# Design review: a helical minibinder for a Chloroflexota response regulator

The starting design was a 66-residue minibinder that laid two helices against its target, a response regulator receiver protein from Chloroflexota.

Target sequence: MRLLIAEDDAMNRDMIARRMRWEGFAITLANDGAEALHLARTEMPDLILLDMGLPKQNGWEVARQLKSDDATRHIPIIALTAYVLPEDRIKGLASGCDAYELKPIDFERLIQRIHDLTSDPAAP

Starting binder sequence: SPLSPERRAELRELARLARGLAEIQYRKYRALLAAGKDGTEEYRLHLRNYRGFMRNYREYQRKLAA

This is the structural model for those sequences.
């Protein structure tokens, strides 16, 4: 299973990537929203982990663009956010994100969410 | 089942990263505390982040001990 991870902080990105590789995922990394949009089209990942705190771009807008594009709209998106404000949840739902996870990441919970979104018949 | 040496090495790197991230957050919330800003959202965020990275660290240590 292939994941695209969009995260701009190098240490956070490295830990997330290493932890997901340790679980057996193939990882593509994006440092910003533009790279995430491009790599989603060219790498065709099975799921996207999208940090909403990306620099220069609204992560919710990135999600909306992915979901409005026929080439990428089928790809599940898990939003990673530092805050659970009511406005952020509404924006997350309006953007079409499939799930919402708080940072710092609970990796066991995240892995279960990835399996739930990518495989209905897989037993936990 | 026992972890291979390669998988154990990966867990050690993960533990090192988690502890480094936790240390960064620790310094930030302690600085805010020393400045009398422990009632702020910024303080609460760094404290939450510290606790989360330490939880990740302990997860990796538990896996190494198994």
């Amino acid at each position: 299973m292939r994941l695209l991870i969009a995260e701009d902080d190098a240490m956070n990105r490295d830990m997330i990537a290493r932890r997901m590789r340790w679980e057996g995922f193939a990882i593509t990394l994006a440092n910003d929203g533009a790279e995430a949009l491009h790599l989603a089209r060219t790498e065709m990942p099975d799921l996207i982990l999208l940090d909403m705190g990306l620099p220069k771009q609204n992560g919710w807008e990135v999600a909306r663009q992915l979901k409005s594009d026929d080439a990428t709209r089928h790809i599940p998106i898990i939003a990673l956010t530092a805050y659970v404000l009511p406005e952020d949840r509404i924006k997350g739902l309006a953007s079409g994100c499939d799930a919402y996870e708080l940072k710092p990441i609970d990796f066991e919970r995240l892995i279960q969410r990835i399996h739930d979104l990518t495989s209905d018949p897989a037993a936990p | 089942s026992p972890l291979s040496p390669e998988r154990r090495a990966e867990l050690r790197e993960l533990a090192r990263l988690a502890r480094g991230l936790a240390e960064i957050q620790y310094r930030k919330y302690r600085a805010l505390l020393a400045a009398g800003k422990d009632g702020t959202e910024e303080y609460r965020l760094h404290l939450r982040n510290y606790r989360g990275f330490m939880r990740n660290y302990r997860e990796y240590q538990r896996k190494l001990a198994a």

Helix 1 ran along the target's Met11, Met15, Arg18, Arg19 and Trp22, with binder Arg7, Glu10 and Leu11 gathered around the tryptophan. On helix 2, binder Phe53 bridged target Met15 and Pro104, and binder Glu59 formed a salt bridge with target Arg19. Binder Arg48 hydrogen-bonded to the target backbone at Ala82 and Lys103, as binder Asn56 did at target Ile105.

Every structure and every effect on binding described here was computed, and none was measured.

## 1. p.Arg7Tyr

Judged against the starting design, which served as the first reference, the p.Arg7Tyr mutant's predicted hold on the target was far looser. Binder Arg7 had rested against target Trp22 and hydrogen-bonded to its backbone. With tyrosine, the binder could not be placed reliably, perhaps because a rigid ring could not reproduce the reach of a flexible, basic side chain. The substitution was dropped.

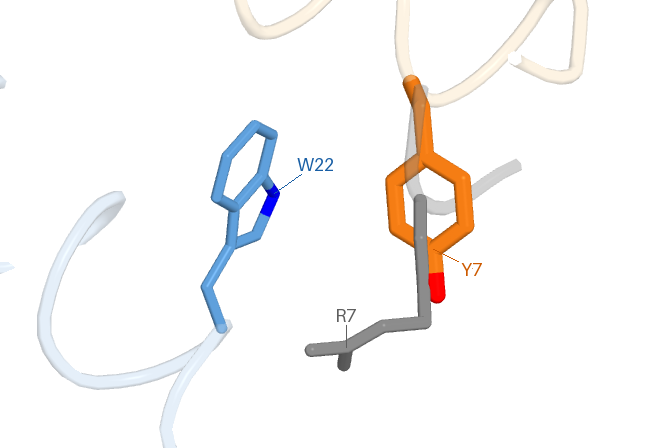
The p.Arg7Tyr substitution beside target Trp22, with the old side chain in gray, the new one in orange and the target in blue. In every panel, a dashed line is a polar contact in that particular model; the description keeps to bonds found in a majority of the models.

## 2. p.Arg7Trp

In the presence of p.Arg7Trp, modelled binding appeared greatly diminished. Tryptophan could in principle stack on target Trp22, but no dependable binding mode emerged. As with tyrosine, aromatic bulk seemed a poor exchange for arginine's bond to the target backbone, and the reference stood.

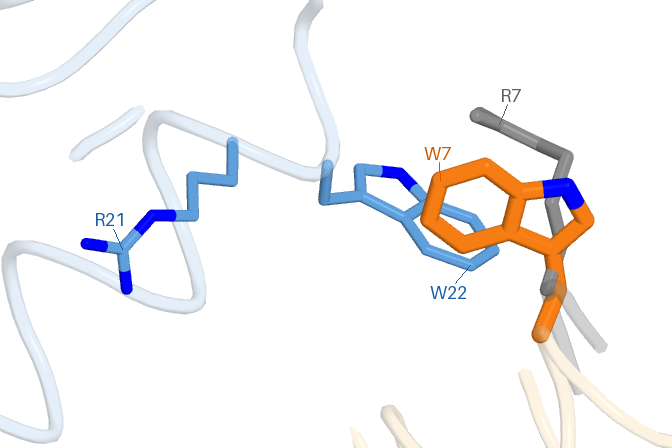
The p.Arg7Trp substitution with target Arg21 and Trp22.

## 3. p.Leu21Val/p.Asn49Thr

The p.Leu21Val/p.Asn49Thr mutant, modelled in complex with the target, was seemingly a stronger binder. The shorter valine on helix 1 only grazed target Met11 and Met15, while threonine on helix 2 stayed at the fringe of target Pro104. Elsewhere, binder Arg55 gained contact with target Asp106, and helix 1 gave up contacts with target Met11, Asp14 and Trp22. These changes did not readily explain the gain, and neither substitution could be credited alone. The mutant became the reference.

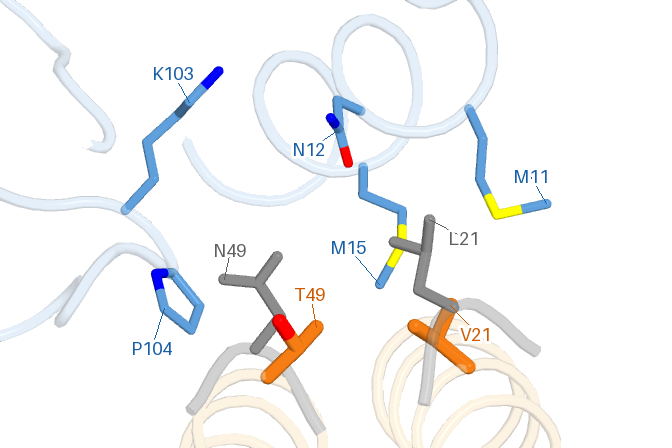
The p.Leu21Val/p.Asn49Thr substitutions with target Met11, Asn12, Met15, Lys103 and Pro104.

## 4. p.Val21Leu/p.Phe53Tyr

When p.Val21Leu/p.Phe53Tyr was modelled, the complex was destabilized. Leucine regained its fit against target Met11 and Met15, and the tyrosine hydrogen-bonded to target Asn12 but left target Pro104. Binder Arg55 lost its contacts with target Pro104 and Asp106, and binder Arg7 lost a backbone hydrogen bond to target Trp22. These losses may have outweighed the added packing. Neither substitution was kept.

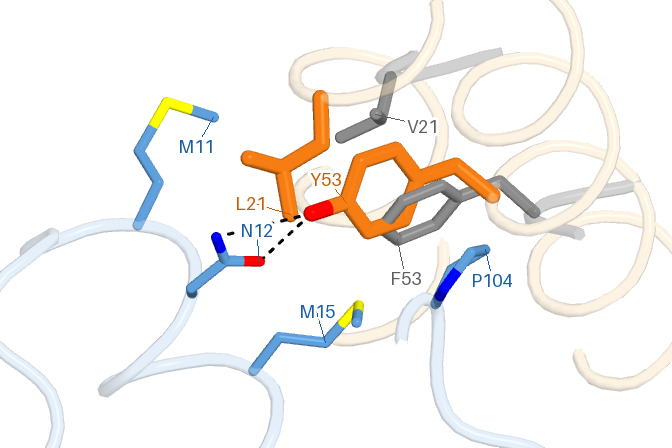
The p.Val21Leu/p.Phe53Tyr substitutions among target Met11, Asn12, Met15 and Pro104.

## 5. p.Arg7Lys/p.Thr49Asn

Against the reference, the p.Arg7Lys/p.Thr49Asn mutant's computed hold on the target was firmer. Lysine, also long and basic, preserved arginine's packing and hydrogen bonds at target Trp22. The restored asparagine settled against target Pro104, and binder Glu10 returned to the target tryptophan. Either substitution could have been responsible, and both were carried forward.

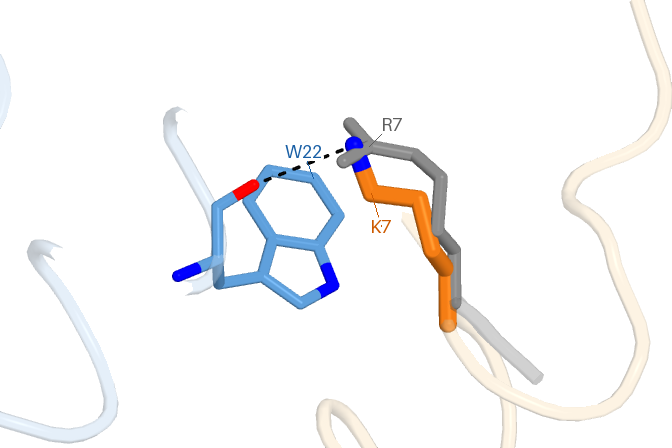
The p.Arg7Lys substitution next to target Trp22.

## 6. p.Arg48His

With p.Arg48His present, predicted binding appeared enhanced. In the reference, this helix 2 arginine had hydrogen-bonded to the backbone of target Ala82. Histidine instead lay against target Tyr83 and bonded to the backbone of target Lys103. A compact ring with polar nitrogens probably suited the site because it could engage both target loops at once. This mutant became the reference.

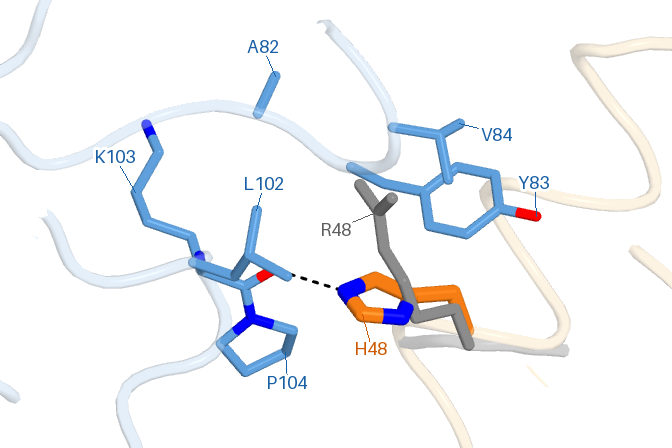
The p.Arg48His substitution with target Ala82, Tyr83, Val84, Leu102, Lys103 and Pro104.

## 7. p.Lys7Leu/p.Glu59Arg

Modelled with the target, p.Lys7Leu/p.Glu59Arg was seemingly a much weaker binder. Its position on the target was uncertain, so only the former contacts offered clues. Leucine had no side-chain donor for the backbone of target Trp22. Arginine put a positive charge where binder Glu59 had paired with target Arg19, although it also removed a like-charge approach to target Glu108. The effects could not be separated, and both substitutions were discarded.

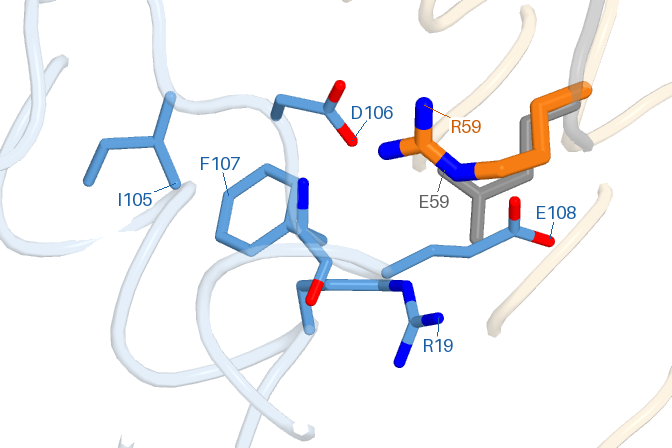
The p.Glu59Arg substitution, overlaid on the reference pose, near target Arg19, Phe107 and Glu108.

## 8. p.Val21Leu/p.Tyr60Phe

When p.Val21Leu/p.Tyr60Phe was modelled, the complex was essentially unaffected. Leucine again reached target Met11 and Met15, while phenylalanine on helix 2 kept tyrosine's contact with target Arg19 and added target Phe107. However, binder Arg55 lost its salt bridge to target Asp106. Hydrophobic gains may have balanced that polar loss, and the reference was retained.

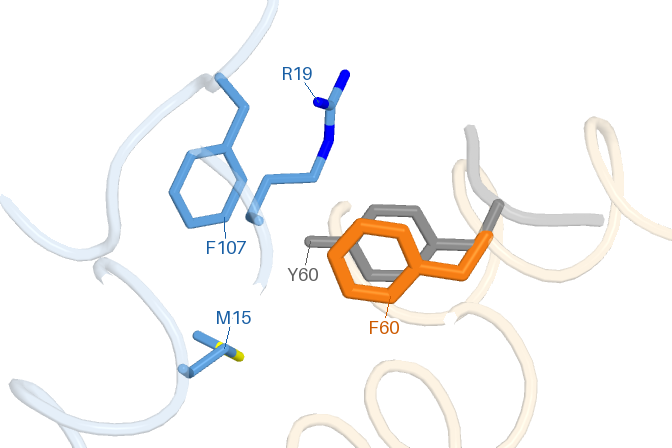
The p.Tyr60Phe substitution with target Met15, Arg19 and Phe107.

## 9. p.Phe53Val

Compared with the reference, the p.Phe53Val mutant's expected grip was far looser. Binder Phe53 had spanned target Met15 and Pro104, linking a helix to a loop. Valine yielded no trustworthy arrangement of the complex, plausibly because it was too short to fill that space. Phenylalanine stayed.

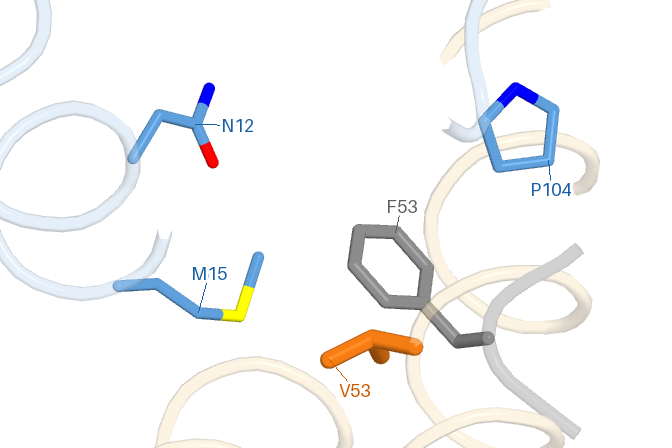
The p.Phe53Val substitution with target Asn12, Met15 and Pro104.

## 10. p.Glu10Tyr/p.Val21Met

In the presence of p.Glu10Tyr/p.Val21Met, computed binding appeared sharply diminished. On helix 1, tyrosine still lay against target Arg18 and Trp22 but could not make glutamate's salt bridge to that arginine. Methionine met target Met15 more fully than valine had. The lost charge pair was a possible cause, though a cost from the larger methionine could not be excluded. Neither was adopted.

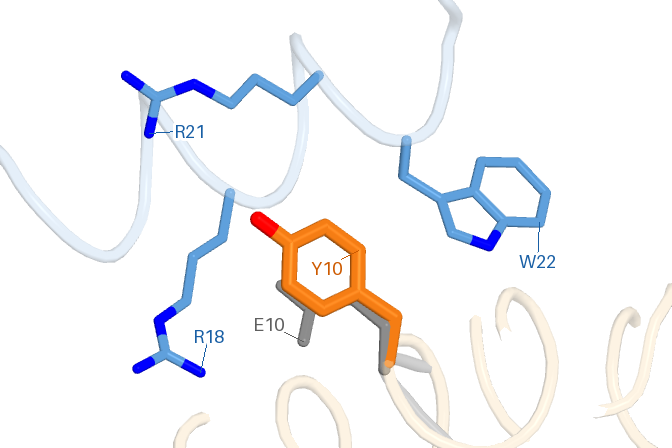
The p.Glu10Tyr substitution beside target Arg18, Arg21 and Trp22.

## 11. p.Leu45Tyr

The p.Leu45Tyr mutant, modelled on the target, was seemingly no different as a binder. This helix 2 leucine had only brushed target Tyr83, and tyrosine made similarly faint contact with target Ala82. The position appeared too peripheral for the ring to matter, and the reference kept leucine.

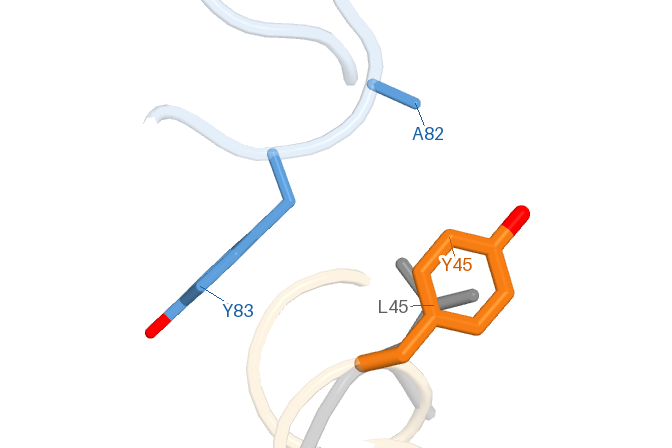
The p.Leu45Tyr substitution near target Ala82 and Tyr83.

## 12. p.Lys7Asn/p.Leu14His

When p.Lys7Asn/p.Leu14His was modelled, the complex was severely destabilized. No well-defined placement was found. Asparagine may have been too short to replace lysine at target Trp22, while histidine brought a polar ring to where binder Leu14 had nestled against target Arg18 and Arg19. Either could have done the damage, and both were rejected.

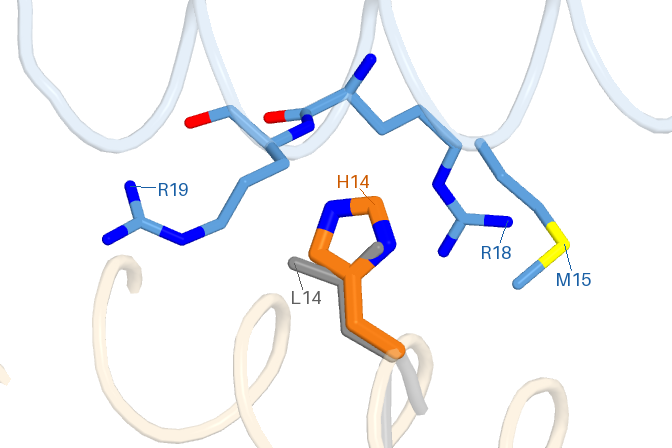
The p.Leu14His substitution, overlaid on the reference pose, with target Met15, Arg18 and Arg19.

## 13. p.Arg55Gln/p.Glu59Gln

Judged against the reference, the predicted hold of p.Arg55Gln/p.Glu59Gln was much looser. Binder Arg55 had bonded to the backbone of target Pro104 and Ile105 and paired with target Asp106, while binder Glu59 had paired with target Arg19. Glutamine can hydrogen-bond but carries no charge, and the mutant found no convincing position. This suggested that at least one of these charged side chains mattered, and both were retained.

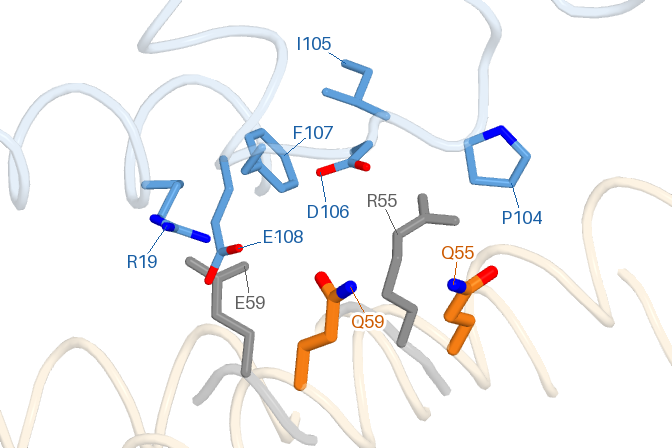
The p.Arg55Gln/p.Glu59Gln substitutions with target Arg19 and Pro104 through Glu108.

## 14. p.Leu17Asp/p.Asn49Phe

With p.Leu17Asp/p.Asn49Phe present, modelled binding appeared largely unaffected. Aspartate traded leucine's contact with target Met15 for a salt bridge to target Arg18, but binder Glu10 lost its own bridge to that arginine. Phenylalanine sat against target Pro104, as asparagine had. The mutant seemed to exchange interactions without a net gain, and it was not carried forward.

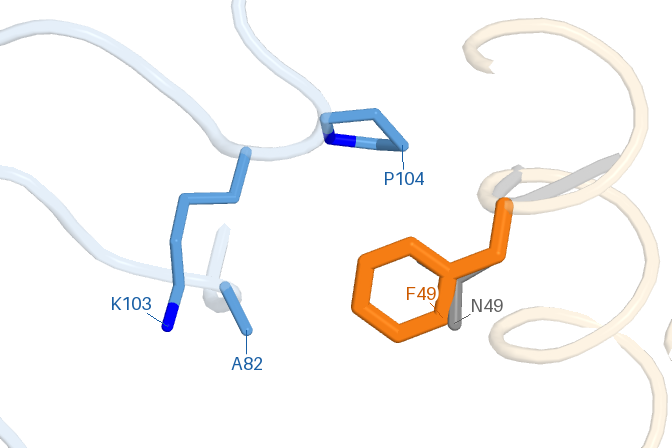
The p.Asn49Phe substitution with target Ala82, Lys103 and Pro104.

## 15. p.Leu45Tyr/p.Gly52Trp

In the modelled complex, p.Leu45Tyr/p.Gly52Trp was seemingly a far weaker binder. It could not be positioned with any certainty. Because p.Leu45Tyr alone had made little difference, suspicion fell on the tryptophan. Binder Gly52 had been just within reach of target Pro104, and a bulky ring there probably kept helix 2 from approaching the loop. The reference stood.

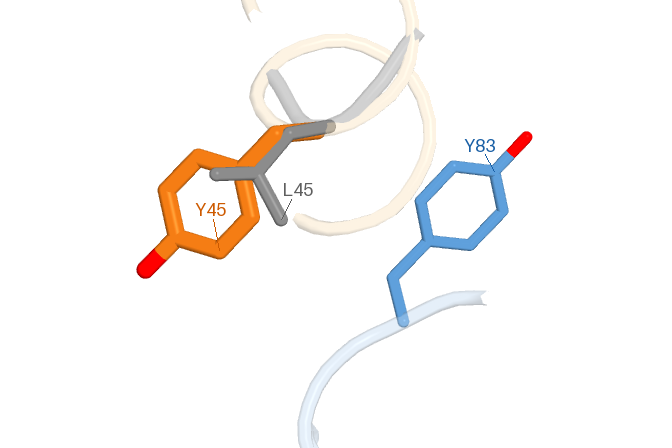
The p.Leu45Tyr substitution, overlaid on the reference pose, beside target Tyr83.

## 16. p.His48Arg/p.Phe53Tyr

When p.His48Arg/p.Phe53Tyr was modelled, the complex was strongly destabilized. Arginine returned to the backbone of target Ala82 and touched target Leu102, giving up histidine's contacts with target Tyr83 and Lys103. Tyrosine kept phenylalanine's packing and bonded to target Asn12, but binder Arg55 lost its salt bridge to target Asp106. Undoing the favorable histidine substitution likely contributed, while tyrosine's share remained unresolved. Neither was kept.

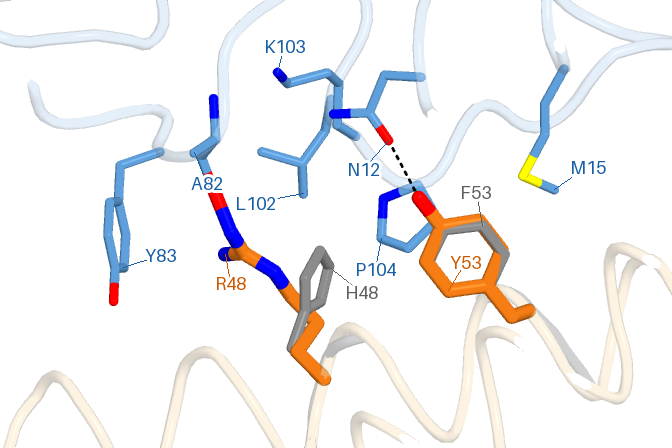
The p.His48Arg/p.Phe53Tyr substitutions with target Asn12, Met15, Ala82, Tyr83 and Leu102 through Pro104.

## 17. p.Glu13Ile

Against the reference, the p.Glu13Ile mutant's computed hold was neither firmer nor looser. Isoleucine on helix 1 leaned on target Arg18, which glutamate had scarcely reached, while binder Glu10 slipped off target Trp22. These changes may have cancelled, and the reference was unchanged.

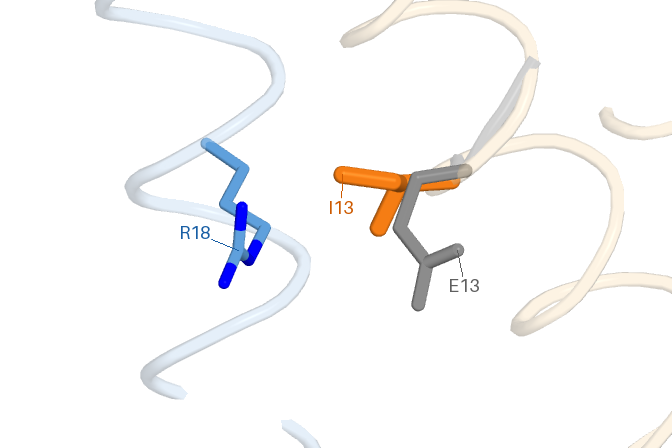
The p.Glu13Ile substitution beside target Arg18.

## The best design and what the target favored

The best design was mutant 6, which differed from the start by p.Arg7Lys/p.Leu21Val/p.Arg48His. It was predicted to bind far better than the starting design, with a confidently modelled interface.

Final binder sequence: SPLSPEKRAELRELARLARGVAEIQYRKYRALLAAGKDGTEEYRLHLHNYRGFMRNYREYQRKLAA

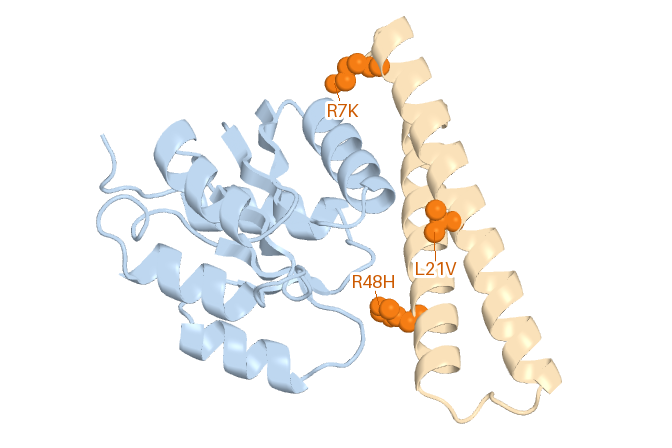
The final complex, with the target in pale blue, the binder in pale orange and the side chains that differ from the start as orange spheres.

On helix 1, the predictions favored a long, basic side chain at binder position 7, able to lie against target Trp22 and bond to its backbone. Lysine and arginine both served, whereas tyrosine and tryptophan did not. Binder Glu10 and Leu14 supplied an acid for target Arg18 and a nonpolar surface for target Arg18 and Arg19, though the evidence for keeping them came only from double mutants.

On helix 2, they favored histidine at position 48 to join target Tyr83 and Lys103, phenylalanine at 53 to span target Met15 and Pro104, and probably minimal bulk at 52. They also supported keeping binder Arg55 and Glu59, tested as a pair, opposite target Asp106 and Arg19.

Binder positions 13, 17, 21, 45, 49 and 60 tolerated some variation, but added packing did not reliably improve predicted binding. The predictions argued against aromatic residues at 7, valine at 53, tryptophan at 52 and neutralizing 55 and 59 together. They also counselled caution over tyrosine at 53, whose new hydrogen bond to target Asn12 appeared only in double mutants expected to bind more weakly.